Target, a YlxR family protein from Mogibacterium: MKDRRTPMRRCIGCRESFPQNQLIRLTLHDEAIHVDRDGKSPGRGVYLCKNPECIEKARKSRAFQRNYKREIKMEITDAAFDEASAFVKEVVNGEEGI

Starting binder, a 124-residue nanobody (VHH), numbered sequentially along its chain: QVQLVESGGGSVQAGGSLRLSCAASGSRISYLTTAWFRQAPGKGREGVAVIWGDPYYADAVKGRFTISQDNAKNTLYLQMNSLKPEDTAMYYCAAVVFPHSESLIFNPESYSYWGQGTQVTVSS

The binder met the target through all three of its complementarity-determining regions (CDRs). CDR1 lay against the target's helical Phe87 and Val91. CDR2 reached the target's Pro19 and Gln22 and a loop carrying Arg5 and Thr6, while CDR3 rested on a patch including the target's Phe18, Leu23, Cys49 and Lys50.

All structures and changes in binding described here were computed, and none was confirmed by measurement. Each variant was compared with its parent sequence, the best design up to that point. Residues not marked as the target's belong to the binder.

## Variant 1: Y31F, G53R and Y56F

Tyr31 in CDR1 packed against the target's Phe87 and Val91 and hydrogen-bonded through its backbone to the target's Lys50. Gly53 and Tyr56 in CDR2 only grazed the target. The prediction for these replacements was a large loss in affinity. No reliable pose emerged, so the lost hydroxyl groups could not be separated from the added bulk and charge at position 53.

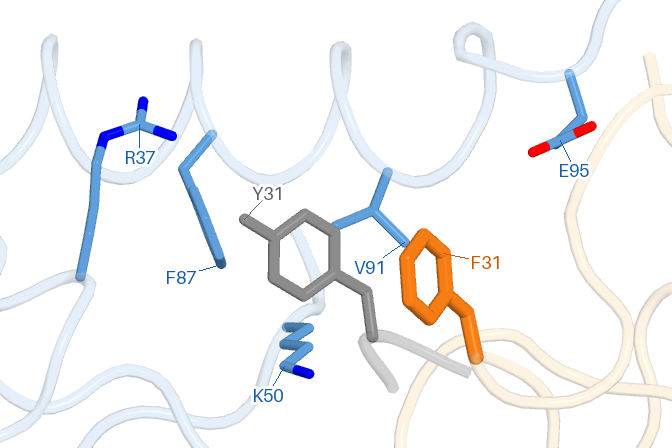
Y31F near the target's Lys50, Phe87 and Val91, with the old side chain gray, the new one orange and target residues blue. These views use one predicted model apiece and draw its polar contacts as dashes; the text goes by what most predictions agree on, which may be fewer bonds.

## Variant 2: R28E, G53D and P55F

Arg28 in CDR1 formed a salt bridge with the target's Glu95, while Gly53 and Pro55 lay at the edge of contact. The replacements left the predicted hold on the target much looser, with no dependable pose. Glu28 might have repelled the target's Glu95, but either CDR2 change could also have been responsible.

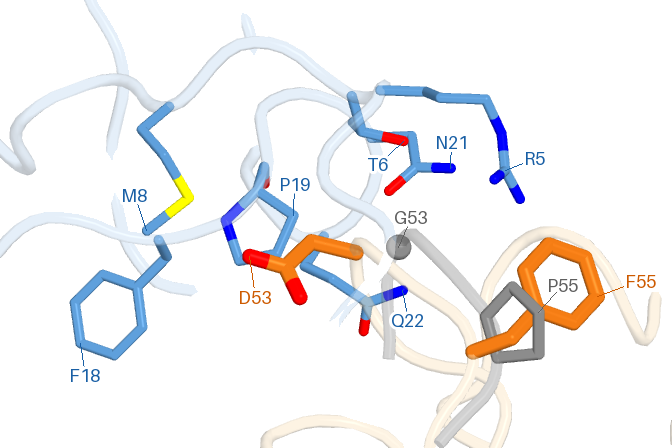
G53D and P55F laid onto the parent's pose, near the target's Arg5, Thr6, Pro19 and Gln22.

## Variant 3: W52L

Trp52 in CDR2 packed against the target's Pro19 and Gln22. In the model, W52L appeared to impair binding severely, and the complex could not be placed with confidence. Aromatic rings stack well on proline, and the smaller, branched leucine probably could not replace the broad face of the indole.

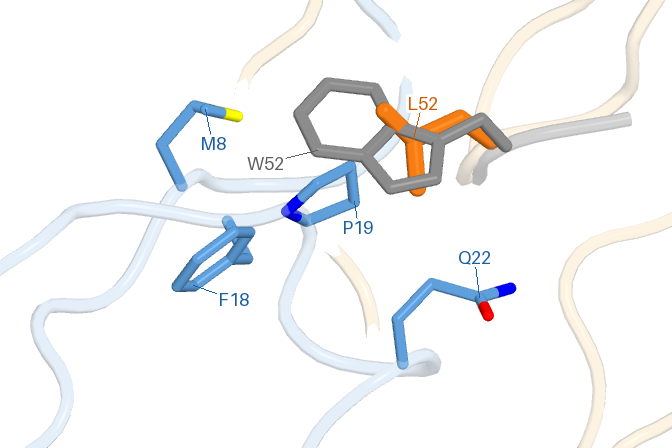
W52L beside the target's Phe18, Pro19 and Gln22.

## Variant 4: G53V, D54Q and F98V

Gly53 made only glancing contact, but Asp54 hydrogen-bonded to the target's Arg5 and Thr6. Phe98 in CDR3 lay against the target's Phe18, Gln22, Leu23, Cys49 and Lys50. When binding was computed, these replacements hurt it greatly and left no credible pose. The variant disturbed polar and hydrophobic anchors together, so no single cause could be assigned.

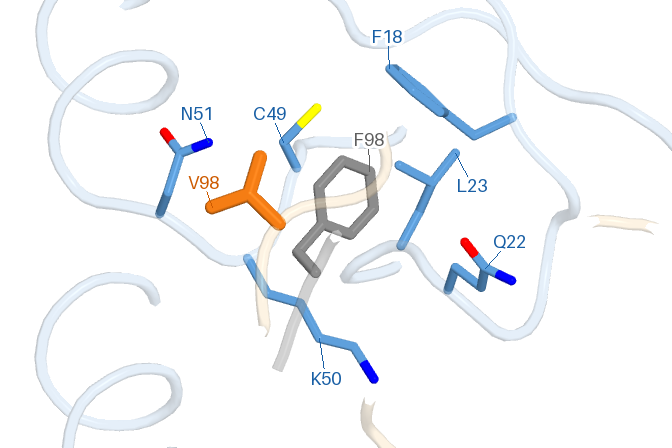
F98V among the target's Phe18, Gln22, Leu23, Cys49 and Lys50.

## Variant 5: L32F

Leu32 in CDR1 only brushed the target's Gln22 and Val91. The computed result for L32F was a gain in affinity. Phe32 packed against the target's Val91, suggesting that the larger ring reached a nonpolar surface that leucine had hardly covered. Elsewhere, Asp54 gained packing on the target's Thr6, while Val97 and Phe98 lost their packing on the target's Val92 and Lys50, respectively. This variant became the parent sequence.

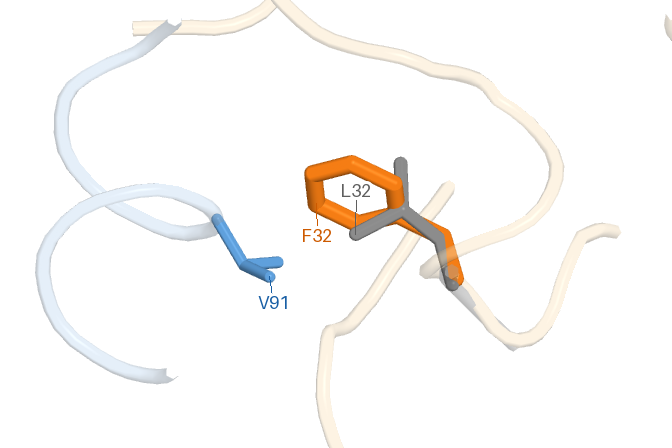
L32F beside the target's Val91.

## Variant 6: G53Q, V97I and F98W

In the new parent, the Gly53 backbone hydrogen-bonded to the target's Thr6. Val97 packed against the target's Lys50 and Val91, and Phe98 against its Phe18, Leu23 and Cys49. The replacements left the modelled grip looser.

Gln53 kept the backbone bond and added contacts with the target's Arg5, Thr6, Met8 and Pro19. However, Ile97 retained only the target's Val91, and Trp98 merely skimmed its Lys50 and Asn51. Asp54 also gave up the target's Thr6 while gaining a salt bridge to its Arg5. The losses may have outweighed the new contacts, although no replacement was isolated.

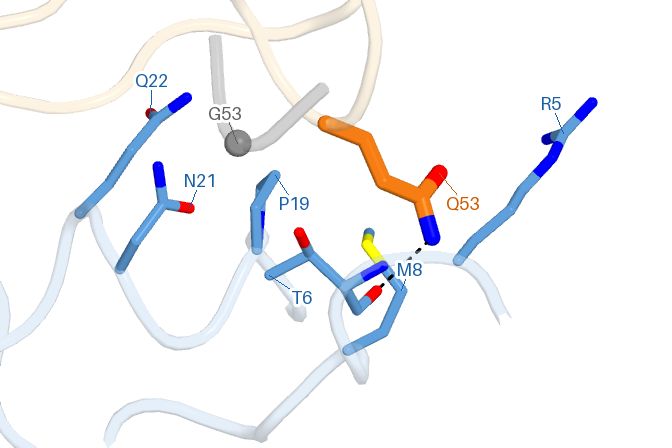
G53Q near the target's Arg5, Thr6, Met8 and Pro19.

## Variant 7: D54S

Asp54 packed against the target's Arg5 and Thr6 and hydrogen-bonded to both the backbone and side chain of that threonine. D54S was predicted to impair binding. Ser54 scarcely touched the target's loop, probably because it was too short to make the same bonds and had no charge to complement the nearby arginines.

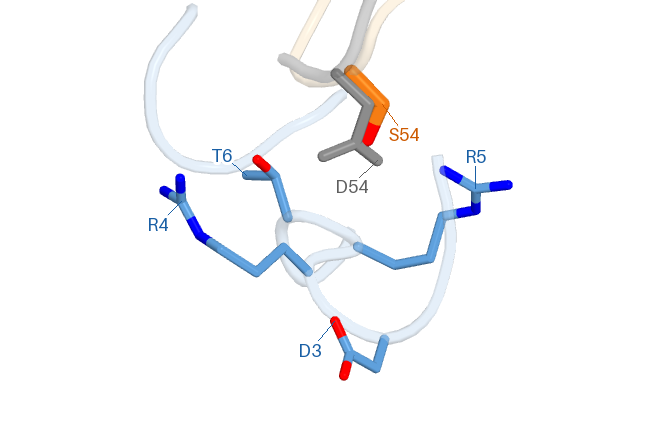
D54S beside the target's Arg4, Arg5 and Thr6.

## Variant 8: G53L

Gly53 contributed a backbone hydrogen bond to the target's Thr6. Evaluated computationally, G53L hurt binding badly, and no trustworthy pose was found. Leucine may have crowded this partly polar site or disfavored a backbone shape open to glycine. Simple lack of room was an incomplete explanation, since glutamine had been accommodated in variant 6.

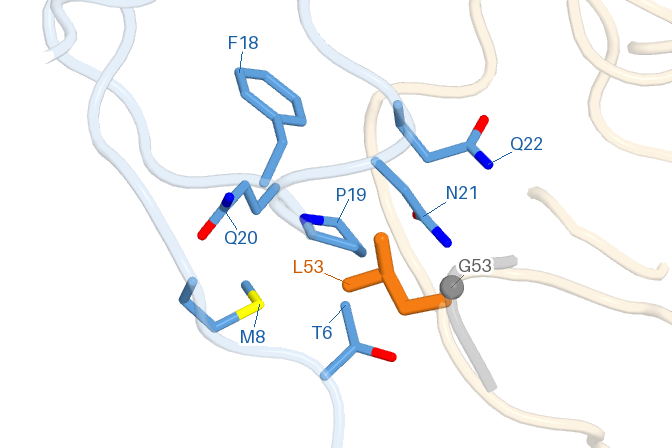
G53L laid onto the parent's pose, near the target's Thr6, Met8, Pro19 and Gln22.

## Variant 9: F32R

Phe32 rested on the target's Val91. The prediction for F32R was a steep fall in affinity, with no settled pose. A charged guanidinium group is costly to bury, and it probably suited this nonpolar spot less well than either leucine or phenylalanine.

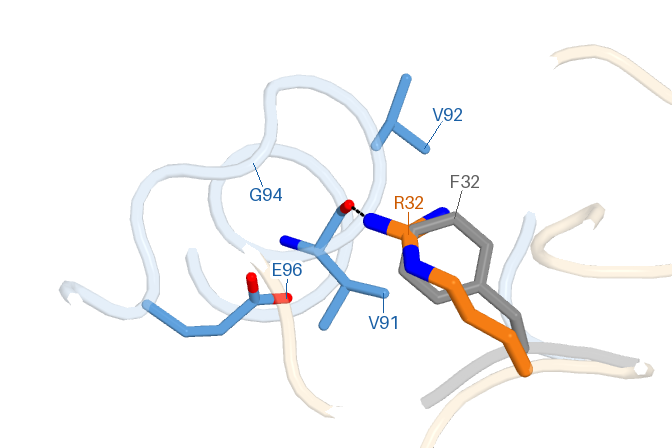
F32R near the target's Val91 and Val92.

## Variant 10: D54N

Asp54 held the target's Arg5 and Thr6 through packing and hydrogen bonds. D54N left the computed hold weaker. Asn54 still packed against the target's Arg5 and bonded to its Thr6 backbone, but lost the other contacts with that threonine, while Phe98 gained packing on the target's Asn51. Since asparagine nearly matches aspartate in size, this result and D54S together suggested that the carboxylate itself mattered.

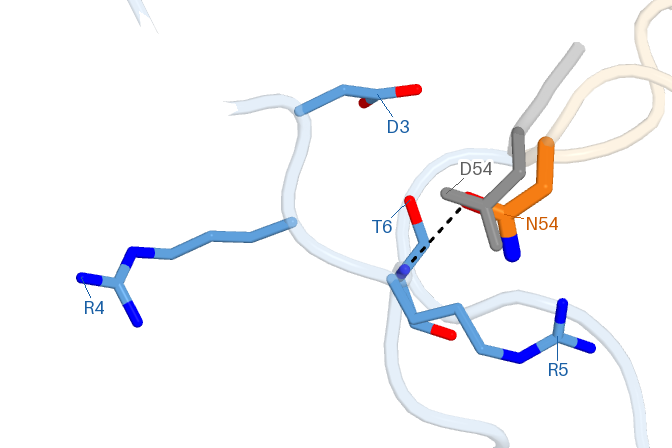
D54N beside the target's Arg4, Arg5 and Thr6.

## Variant 11: R28D, W52F and E102D

Trp52 lay against the target's Pro19 and Gln22, whereas Arg28 and the CDR3 residue Glu102 had no persistent target contact in this parent. The replacements appeared to impair modelled binding severely, and no reliable pose remained. A smaller ring at position 52 was a plausible cause, consistent with W52L, but the other changes could not be excluded.

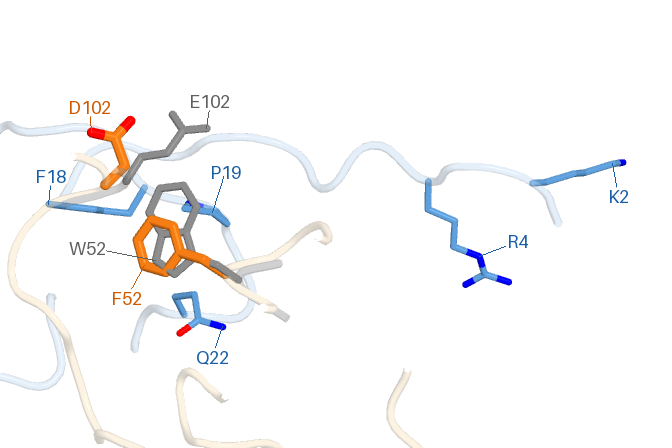
W52F and E102D, with the target's Arg4, Phe18, Pro19 and Gln22.

## Variant 12: G53Y, Y56V and E102G

Of the residues replaced, only Gly53 had a steady contact, its backbone bond to the target's Thr6. When binding was modelled, the combination hurt it greatly and gave no convincing pose. Tyr53 may have disrupted the CDR2 contacts, as suspected for leucine, although the other replacements might have altered the binder's loops.

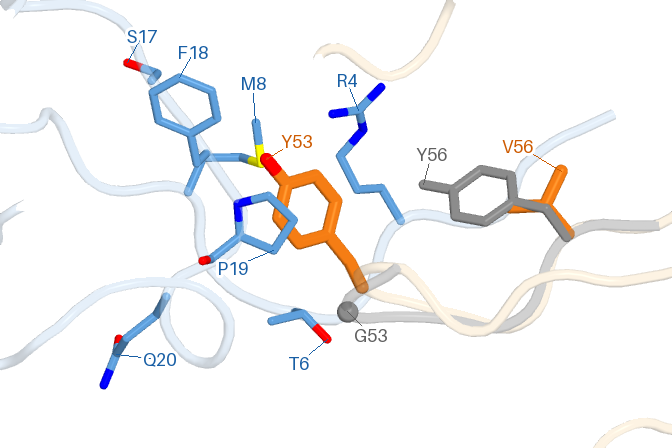
G53Y and Y56V laid onto the parent's pose, near the target's Thr6, Met8, Phe18 and Pro19.

## Variant 13: Y31V

Tyr31 covered the target's Phe87 and Val91 and made a backbone bond to its Lys50. The computed result for Y31V was a large loss in affinity, with the pose left uncertain. Valine retains the backbone groups needed for that bond, so the likelier cause was the missing phenolic side chain against the target's helix.

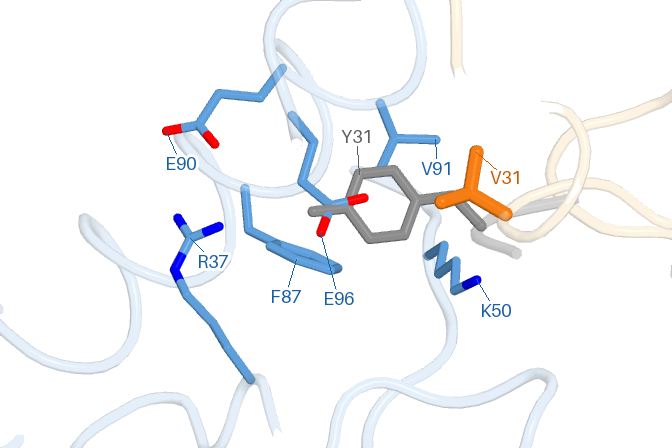
Y31V near the target's Lys50, Phe87 and Val91.

## Variant 14: H100R

His100 in CDR3 lightly touched the target's Phe18 and Asn51. H100R left the predicted hold tighter. Arg100 itself only grazed the target's Phe18, but Phe98 regained its packing on the target's Lys50. The benefit may have been indirect or electrostatic, as the arginine's own contacts did not explain it. This variant became the parent sequence.

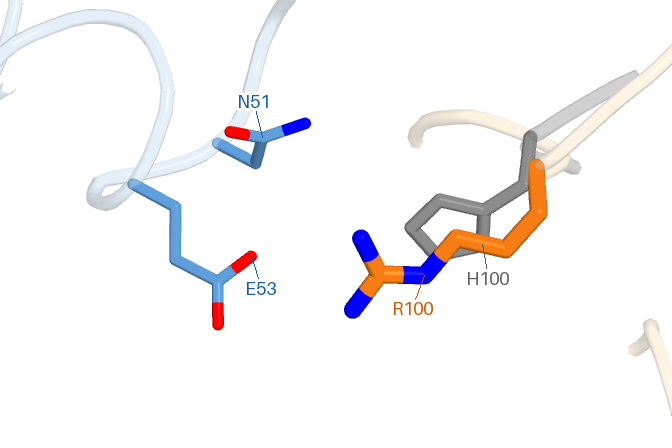
H100R near the target's Asn51 and Glu53.

## Variant 15: I29F, V96A and P99V

Ile29 in CDR1 and Val96 in CDR3 had no stable target contact, and Pro99 just reached the target's Phe18. Together, the replacements were predicted to improve binding. None of the new side chains gained a contact, but Arg100 now packed against the target's Phe18. A shift in loop shape was a possible explanation, though no individual replacement could be credited. All three were carried into the new parent sequence.

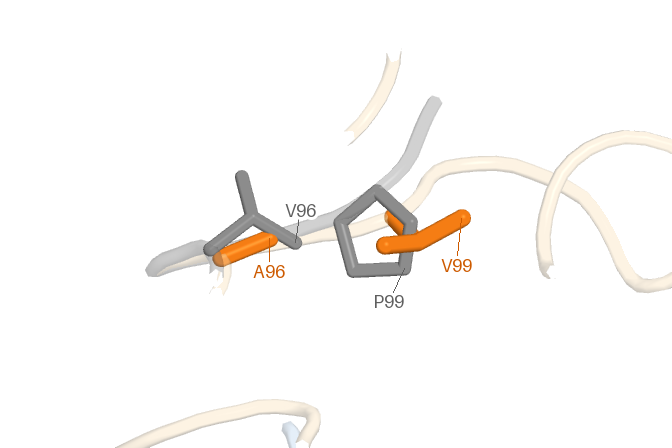
P99V and V96A, with no target residue close enough to be drawn.

## Variant 16: L104R

Leu104 in CDR3 made no lasting contact with the target. In the computed comparison, L104R neither helped nor hurt binding appreciably. Arg104 also stayed clear of the target, so its charge presumably had no partner there. The parent sequence was retained.

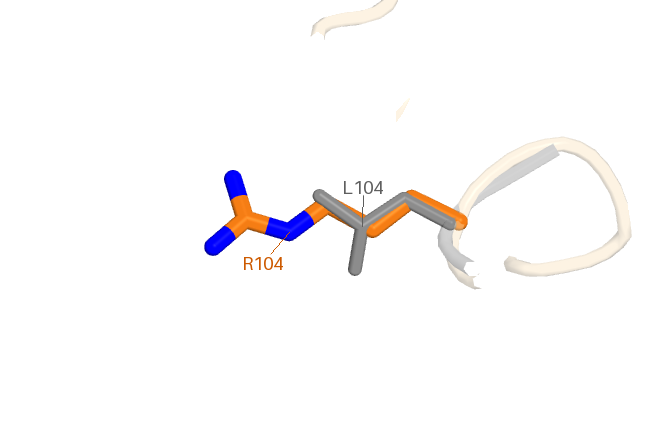
L104R, with no target residue close enough to be drawn.

## Variant 17: E109D

Glu109 in CDR3 had no regular contact with the target. The prediction for E109D was no real difference in affinity. Asp109 likewise lay away from the interface, where shortening an acidic side chain would be expected to matter little. The parent sequence was again kept.

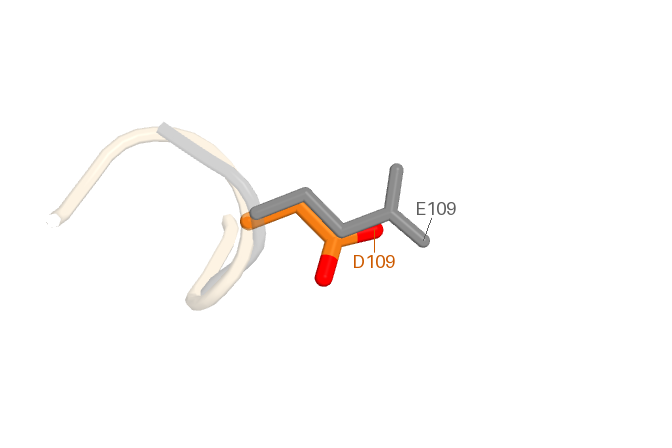
E109D, with no target residue near enough to be shown.

## The resulting design

The best design was variant 15, which carried I29F, L32F, V96A, P99V and H100R. It had a confidently modelled interface and was predicted to bind far better than the starting binder.

Its sequence was: QVQLVESGGGSVQAGGSLRLSCAASGSRFSYFTTAWFRQAPGKGREGVAVIWGDPYYADAVKGRFTISQDNAKNTLYLQMNSLKPEDTAMYYCAAAVFVRSESLIFNPESYSYWGQGTQVTVSS

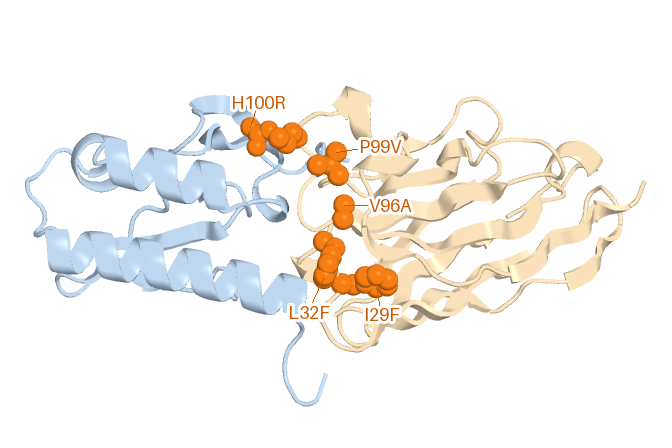
The whole final complex, with the target pale blue, the binder pale orange and the side chains that differ from the start shown as orange spheres.

## What the target favored

The predictions favored aromatic side chains on the target's nonpolar surfaces. Tyr31 and Phe32 covered the helix around the target's Val91, and Trp52 lay on its Pro19 and Gln22. Phe98, supported by Val97, occupied the patch between the target's Phe18 and Lys50, although those two binder positions were never varied alone.

Polar contacts surrounded this core. The predictions favored glycine at position 53 and aspartate at 54, which together bonded to the target's Thr6, with Asp54 also forming a salt bridge to its Arg5. They preferred arginine to histidine at position 100, and in the final model Arg100 packed against the target's Phe18 and paired with its Glu16. Arg28 bridged to the target's Glu95 and Thr33 hydrogen-bonded to its Gln22, but neither was tested in isolation.

The predictions argued against small aliphatic replacements at positions 31 and 52, arginine at 32, and loss of the carboxylate at 54. Every variant that gave position 53 a side chain also fared worse, though only leucine was tried alone. Away from the interface, the replacements at 104 and 109 made little predicted difference, while the gain from changing 29, 96 and 99 together suggested that residues making little or no contact could still help position those that did.